# Reading a nanobody interface on a cupin

The starting design is a nanobody of 126 residues, modelled against a cupin protein.

Target sequence: MIAERMRDLAERDQTDLRTVHHFSAGVYAKQMHLPAGHMAVSHKHAYDHLSILAAGVAVVETDHGKQTYRAPACIEIKAGLNHAITAIEDVTWFCIHATNETDPEKVDRVLIQGD

Starting design: EVQLLESGGGEVQPGGSLRLSCAASGFTVSSNQMSWYRQAPGKQREWVSTIWTDGDTRYAESVKGRFTISRDNAKNTLYLQMSSLRAEDTAVYYCAALILVTGRPNVLYSLYNAYWGQGTLVTVKP

Here is the predicted structure of the unmutated complex.
Amino acid sequence: MIAERMRDLAERDQTDLRTVHHFSAGVYAKQMHLPAGHMAVSHKHAYDHLSILAAGVAVVETDHGKQTYRAPACIEIKAGLNHAITAIEDVTWFCIHATNETDPEKVDRVLIQGD
Amino acid sequence: EVQLLESGGGEVQPGGSLRLSCAASGFTVSSNQMSWYRQAPGKQREWVSTIWTDGDTRYAESVKGRFTISRDNAKNTLYLQMSSLRAEDTAVYYCAALILVTGRPNVLYSLYNAYWGQGTLVTVKP
């Protein structure tokens, strides 16, 4: 079960973020690991949400500028904005969403701003 | 093929200056986020500076005011101008480029991998 879900995630044409999915009581936390020197760029999110920088140092870029965060930090991400996360030091990042979707293969689709 | 070749390292006295170069091929320096990192013997690799595609620059606190990151788009080359050098600046300096690996629709994040050069040694004599 867990190994099959991990394999399914590894087969997606995704980066090696070592993503772990956490679902509880209508809350989803996507855990990601970004090695120093790497960057992740998001699609626009459909909803405002919170993110937690649990370890490391990151520069977060949006249309409104760049801000440096050092763990621990809790950061609000506004709907409709792309954001880029550059890892200055190895980053552990959680993005936290209210959703009833619990399927790791489907959850990203409900979080991305539709068109 | 992505390639990064650092040069300009060497020995220098305290207070001296050096300019490091990173010649890039296989991608365009101005279209990619570029960084310098350094690694002293026995220590973890440490961030030095980044230049974003919009030209914004940021520096580690330990080098702010002494080092300047820049690029020459015509030569497809990244630079690090180092001045007021100290013994603590002794390290192998690495150029890094952030290159898009893959983006997919319906996947929330796209990853940019860091590609690293081989490094150039800077030694500040005691």
């Amino acid at each position: 079960m867990i190994a099959e879900r991990m394999r399914d995630l590894a087969e997606r044409d995704q980066t090696d973020l070592r993503t772990v999915h956490h679902f509880s009581a209508g809350v989803y936390a996507k855990q990601m690991h970004l090695p120093a020197g790497h960057m992740a760029v998001s699609h626009k999110h459909a909803y405002d949400h919170l993110s937690i920088l649990a370890a490391g140092v990151a520069v977060v870029e949006t249309d409104h500028g760049k801000q440096t965060y050092r763990a621990p930090a809790c950061i609000e991400i506004k709907a409709g904005l792309n954001h880029a996360i550059t890892a200055i030091e190895d980053v552990t990042w959680f993005c936290i969403h209210a959703t009833n979707e619990t399927d790791p293969e489907k959850v990203d689709r409900v979080l991305i701003q539709g068109d | 093929e992505v390639q990064l070749l650092e040069s300009g390292g060497g020995e220098v006295q305290p207070g001296g200056s050096l300019r490091l170069s990173c010649a890039a091929s296989g991608f365009t320096v101005s279209s990619n986020q570029m960084s310098w990192y350094r690694q002293a013997p026995g220590k973890q690799r440490e961030w030095v500076s980044t230049i974003w595609t919009d030209g914004d620059t940021r520096y580690a606190e330990s080098v702010k005011g002494r080092f300047t990151i820049s690029r020459d788009n015509a030569k497809n080359t990244l630079y690090l101008q180092m001045s007021s050098l100290r013994a603590e600046d002794t390290a192998v300096y690495y150029c890094a480029a952030l290159i898009l690996v893959t983006g997919r629709p319906n996947v929330l994040y796209s990853l940019y991998n860091a590609y690293w050069g081989q490094g150039t040694l800077v030694t500040v004599k005691p």

Structures and binding outcomes alike come from computational prediction, with nothing measured. Numbering is sequential along each chain and follows no antibody scheme.

The binder's long CDR3 loop lies along a target strand, where Leu108, Ser110 and Tyr112 form backbone hydrogen bonds with target His43, Val41 and Met39. In CDR2, Trp52, Asp54 and Asp56 gather around target Lys66. Each design below is built from, and compared with, the best so far, called the reference.

## 1. Ala114→Thr

In CDR3, Ala114 rests against target Gly37 and His38. With threonine there, predicted binding deteriorates versus the reference. No reliable pose emerges, but a branched, polar side chain may fit poorly so close to the target strand.

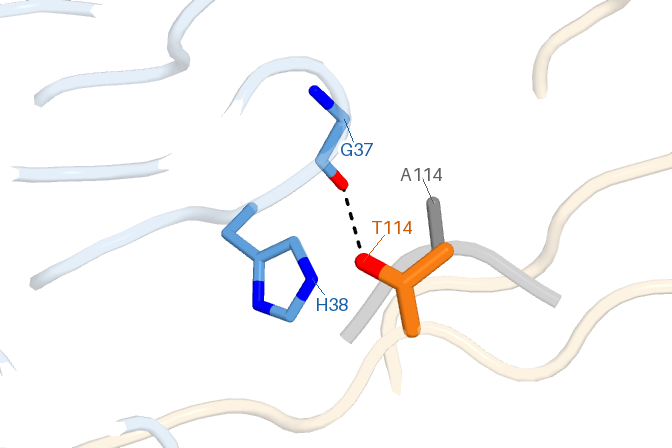
Ala114→Thr beside target Gly37 and His38, with the old side chain gray, the new one orange and target residues blue. Here and below, any dashes link polar atoms that lie close in one sampled model; some don't hold up in repeat predictions, and the text doesn't count them.

## 2. Arg58→Asp/Leu111→Pro

Arg58 in CDR2 hydrogen-bonds to the backbone of target Lys66, while Leu111 in CDR3 touches target Thr15. Predicted binding by this design trails that of the reference. Its placement is uncertain. Proline may distort the paired CDR3 backbone, or aspartate may be too short to replace arginine.

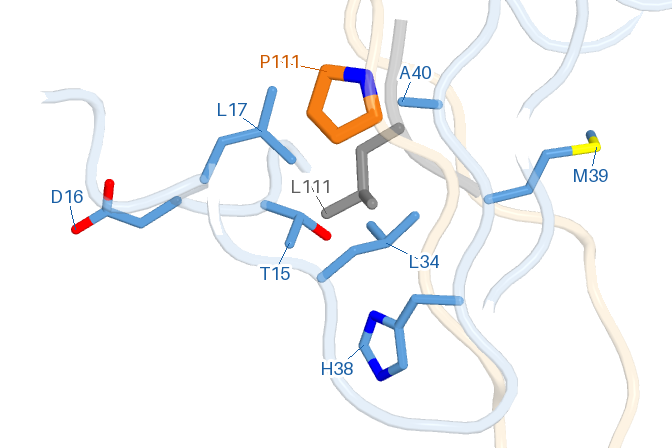
Leu111→Pro among target Thr15, Leu17, Met39 and Ala40.

## 3. Asn106→Asp

Asn106 in CDR3 lies against target Arg109. In predicted binding, the aspartate design is greatly improved, and it becomes the reference.

Asp106 touches target Leu17 and forms a salt bridge with target Lys30, while binder Arg104 and Val107 lose their hydrogen bonds to target His43. A negative charge probably suits this area, with its lysine and arginine, enough to offset the nearby target Asp108.

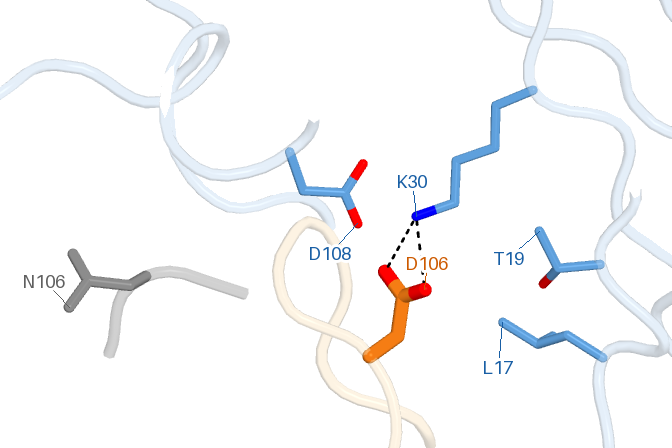
Asn106→Asp near target Leu17, Thr19, Lys30 and Asp108, with the old binder laid onto the new pose.

## 4. Asp56→Arg/Val107→Thr

Asp56 forms a salt bridge with target Lys66, and Val107 in CDR3 nestles against target Asp108, Arg109 and Ile112. The pair greatly weakens predicted binding. There is no dependable pose to inspect. Arginine could repel the lysine, and threonine makes a nonpolar contact more polar, so either may contribute.

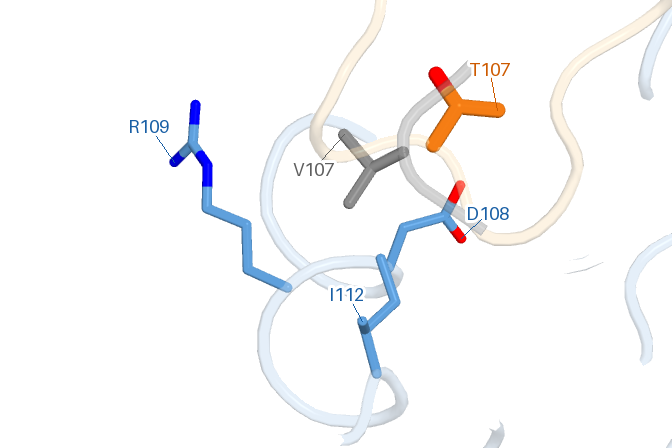
Val107→Thr beside target Asp108, Arg109 and Ile112.

## 5. Ala114→Trp/Tyr115→Pro

At the end of CDR3, Ala114 contacts target Gly37 and Tyr115 grazes target Arg12. This design is predicted to bind far more loosely than the reference. It cannot be placed with confidence. Tryptophan may be too bulky here, and proline at 115 may misdirect the loop's return to the framework.

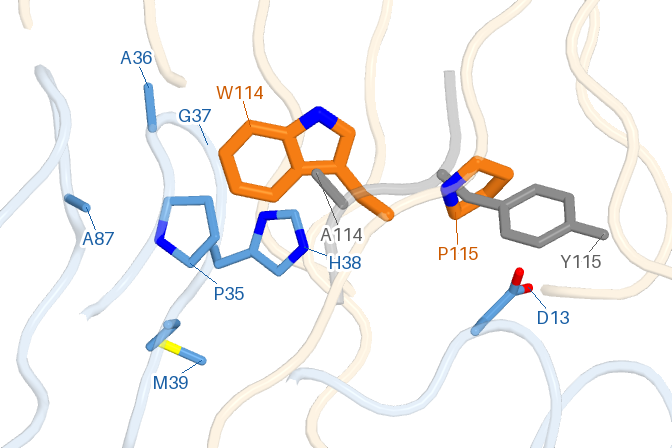
Ala114→Trp/Tyr115→Pro laid onto the earlier design's pose, near target Asp13, Gly37 and His38.

## 6. Thr102→Arg

Thr102 in CDR3 has no steady contact with the target. The replacement seems to hurt predicted binding. Arginine finds no lasting partner either, although binder Asp106 switches its salt bridge from target Lys30 to Arg109. The effect may be indirect, and the contacts do not explain it.

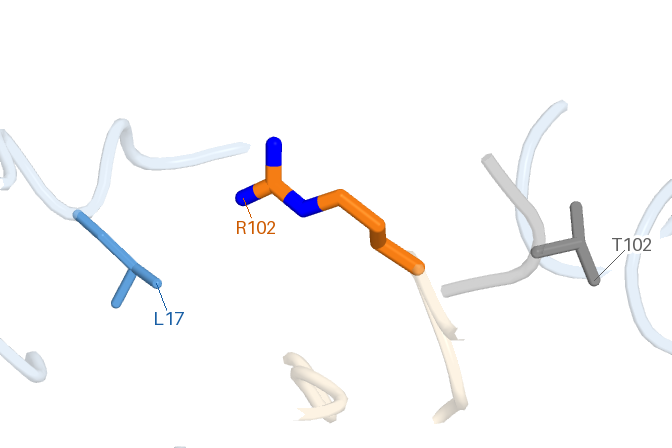
Thr102→Arg near target Leu17, with the old binder laid onto the new pose.

## 7. Arg58→Tyr/Tyr109→Asn

Arg58 bonds to the backbone of target Lys66, and Tyr109 in CDR3 sits against target Met32, Ala40 and Ser42. With both replaced, computed binding deteriorates sharply. No trustworthy pose results. Asparagine probably cannot cover the surface that the aromatic ring does, though the replacement at 58 may share the blame.

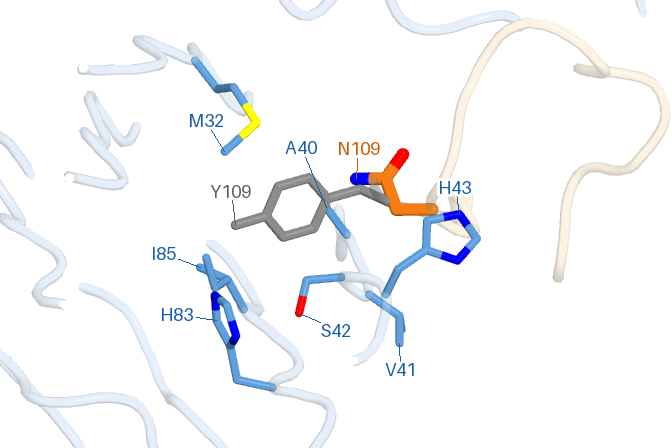
Tyr109→Asn among target Met32, Ala40, Ser42 and His83.

## 8. Trp52→Asp/Ala114→Gly

Trp52 lies across target Val59 and Lys66, while Ala114 meets target Gly37. Expected binding falls far behind that of the reference.

Asp52 makes no stable contact, Gly114 only brushes the target, and binder Gln33 and Tyr37 lose hydrogen bonds to target Thr86 and Gly37. Removing nonpolar surface at two sites plausibly loosens the fit, but their shares cannot be separated.

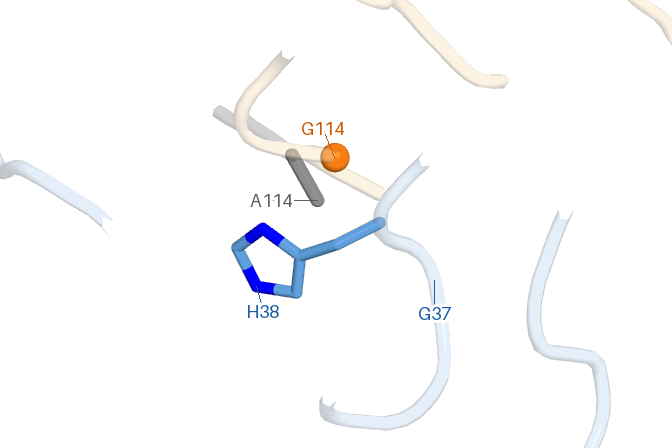
Ala114→Gly beside target Gly37 and His38.

## 9. Asn113→Ala/Ala114→Pro

Asn113 in CDR3 hydrogen-bonds to target Asp13 and Thr15 and touches target His38, while Ala114 rests on target Gly37. In modelled binding, this design is improved, and both replacements join Asp106 in the reference.

Ala113 gives up the hydrogen bonds but still touches target His38, and Pro114 contacts both target Gly37 and His38. Proline may stiffen the loop while supplying compact packing, although neither replacement is tested alone.

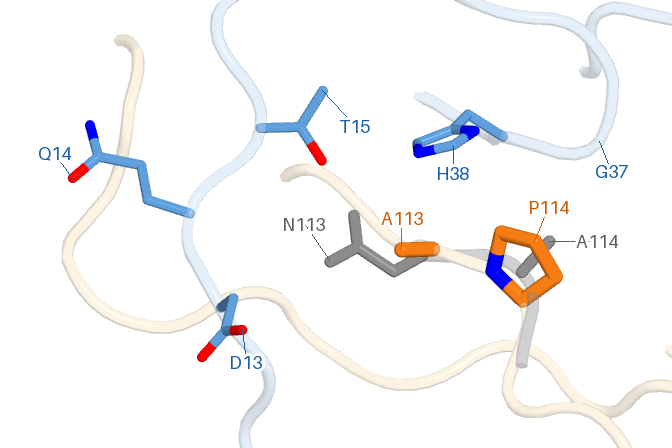
Asn113→Ala/Ala114→Pro near target Asp13, Thr15, Gly37 and His38.

## 10. Asp56→Leu/Tyr109→His

Asp56 pairs with target Lys66. Tyr109 contacts target Met32, Ala40 and Ser42 and hydrogen-bonds to target His83. These replacements weaken predicted binding by a large margin.

The pose shifts, and Leu56 touches the lysine without a salt bridge. His109 bonds to target Lys30 but loses target Ala40 and His83. Both the missing charge and the smaller ring are plausible costs.

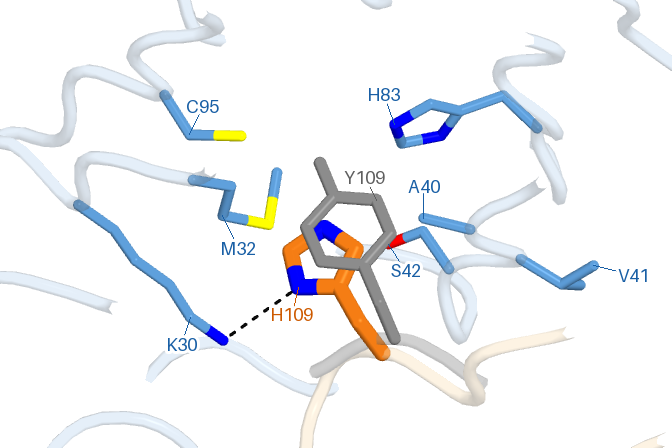
Tyr109→His among target Lys30, Met32, Ala40, Ser42 and His83.

## 11. Trp52→Met/Arg104→Asp

Trp52 covers target Val59 and Lys66, whereas Arg104 in CDR3 only skims target Gln14. The prediction is for much looser binding than the reference.

In a shifted pose, Met52 keeps target Lys66 but loses Val59, and Asp104 hardly reaches target His43. Binder Asp106 also loses its bridge to target Lys30. Methionine may substitute poorly for a flat ring, or the charge reversal may disturb CDR3.

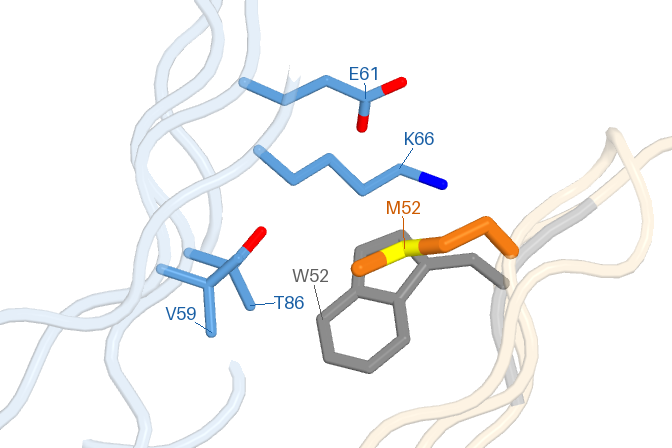
Trp52→Met beside target Val59, Glu61, Lys66 and Thr86.

## 12. Trp52→Phe

Here Trp52, resting on target Val59 and Lys66, is replaced alone. The change seems to do little to predicted binding, and the reference keeps tryptophan. Phenylalanine preserves both contacts, suggesting that one aromatic ring is enough for this patch.

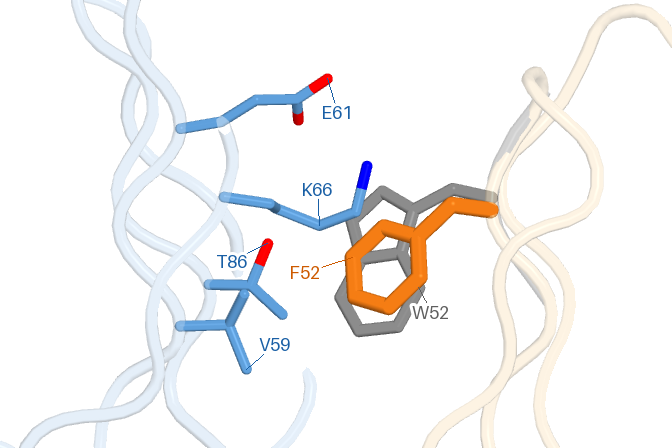
Trp52→Phe beside target Val59, Glu61, Lys66 and Thr86.

## 13. Ser110→Asp

Ser110 in CDR3 pairs backbone to backbone with target Val41. With aspartate, predicted binding improves over the reference, and the replacement is carried forward.

Asp110 keeps that pairing and adds a hydrogen bond to target His43, probably helping to secure the loop. The pose also shifts: binder Arg104 and Leu108 gain backbone hydrogen bonds, and Asp106 trades target Lys30 for Arg109. The benefit may therefore be spread over several contacts.

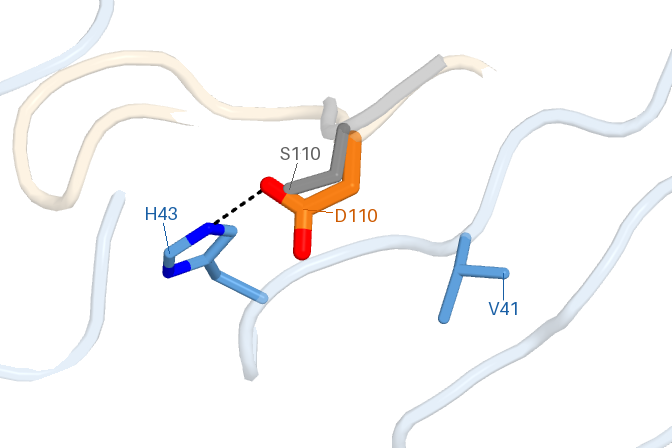
Ser110→Asp beside target Val41 and His43.

## 14. Asp110→Tyr

Asp110 bonds to target His43 and to the backbone of target Val41. Computed binding by the tyrosine design lags far behind that of the reference. The backbone pairing survives, but the ring leans on the histidine without hydrogen-bonding to it. Since serine also fares better, this position appears to prefer a short polar side chain.

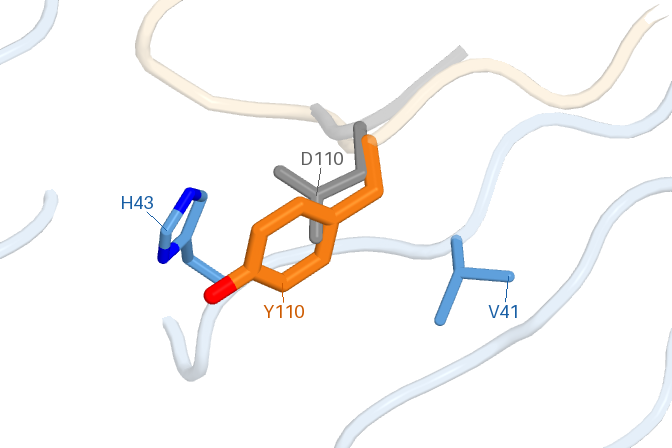
Asp110→Tyr beside target Val41 and His43.

## 15. Val101→Ile/Leu108→Pro

In CDR3, Val101 makes only glancing contact with target Gln14, while Leu108 sits among target Lys30, His45, Asp108 and Leu111. In predicted binding, this design is severely impaired.

The pose shifts, with Ile101 still peripheral. Pro108 keeps a backbone bond to target His43 and touches target Asp108 and Ile112, but loses leucine's other contacts. Its short reach and missing backbone NH make proline the likelier cause, though it is not tested alone.

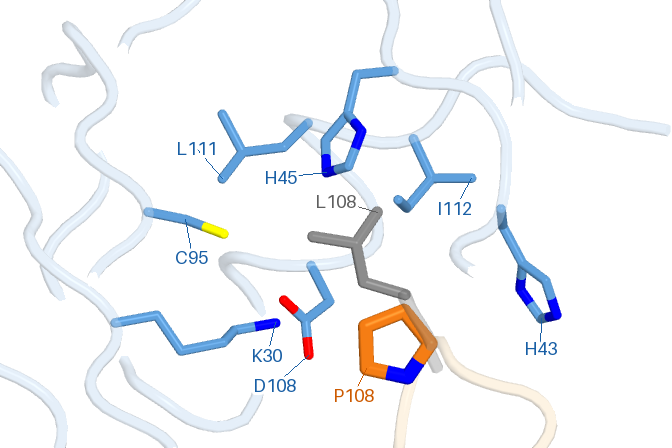
Leu108→Pro among target Lys30, His43, His45, Asp108, Leu111 and Ile112.

## What this target wants from a binder

The best design overall is design 13, which carries Asn106→Asp/Ser110→Asp/Asn113→Ala/Ala114→Pro. It is predicted to bind far better than the start, and its interface is modelled with confidence.

Final design: EVQLLESGGGEVQPGGSLRLSCAASGFTVSSNQMSWYRQAPGKQREWVSTIWTDGDTRYAESVKGRFTISRDNAKNTLYLQMSSLRAEDTAVYYCAALILVTGRPDVLYDLYAPYWGQGTLVTVKP

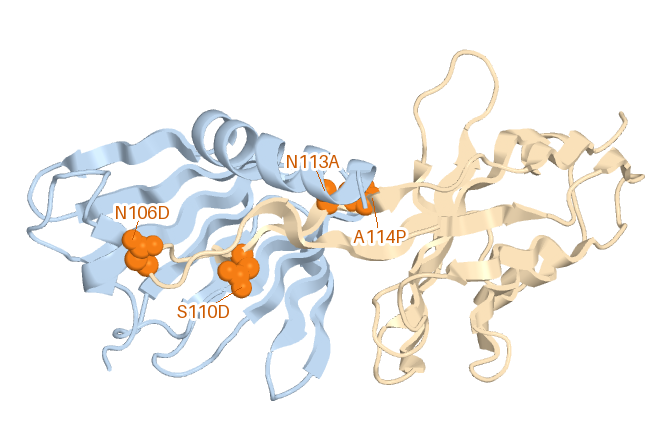
The final complex, with the target pale blue, the binder pale orange and side chains that differ from the start as orange spheres.

The predictions favor a CDR3 whose backbone at 108, 110 and 112 pairs with target His43, Val41 and Met39. Along this stretch they favor leucine at 108, reaching toward a target helix, and tyrosine at 109, spanning target Met32, Ala40 and His83. The clearest single gains come from aspartate at 106, near target Lys30 and Arg109, and at 110, beside target His43. Compact alanine and proline at 113 and 114 are favored as a pair.

In CDR2, the predictions favor an aromatic ring at 52, either tryptophan or phenylalanine, and probably acidic side chains around target Lys66.

They disfavor threonine at 114, arginine at 102 and tyrosine at 110. On the less direct evidence of paired replacements, they also caution against proline at 108, 111 or 115, tryptophan or glycine at 114, a smaller residue at 109, and loss of the ring at 52 or the negative charge at 56.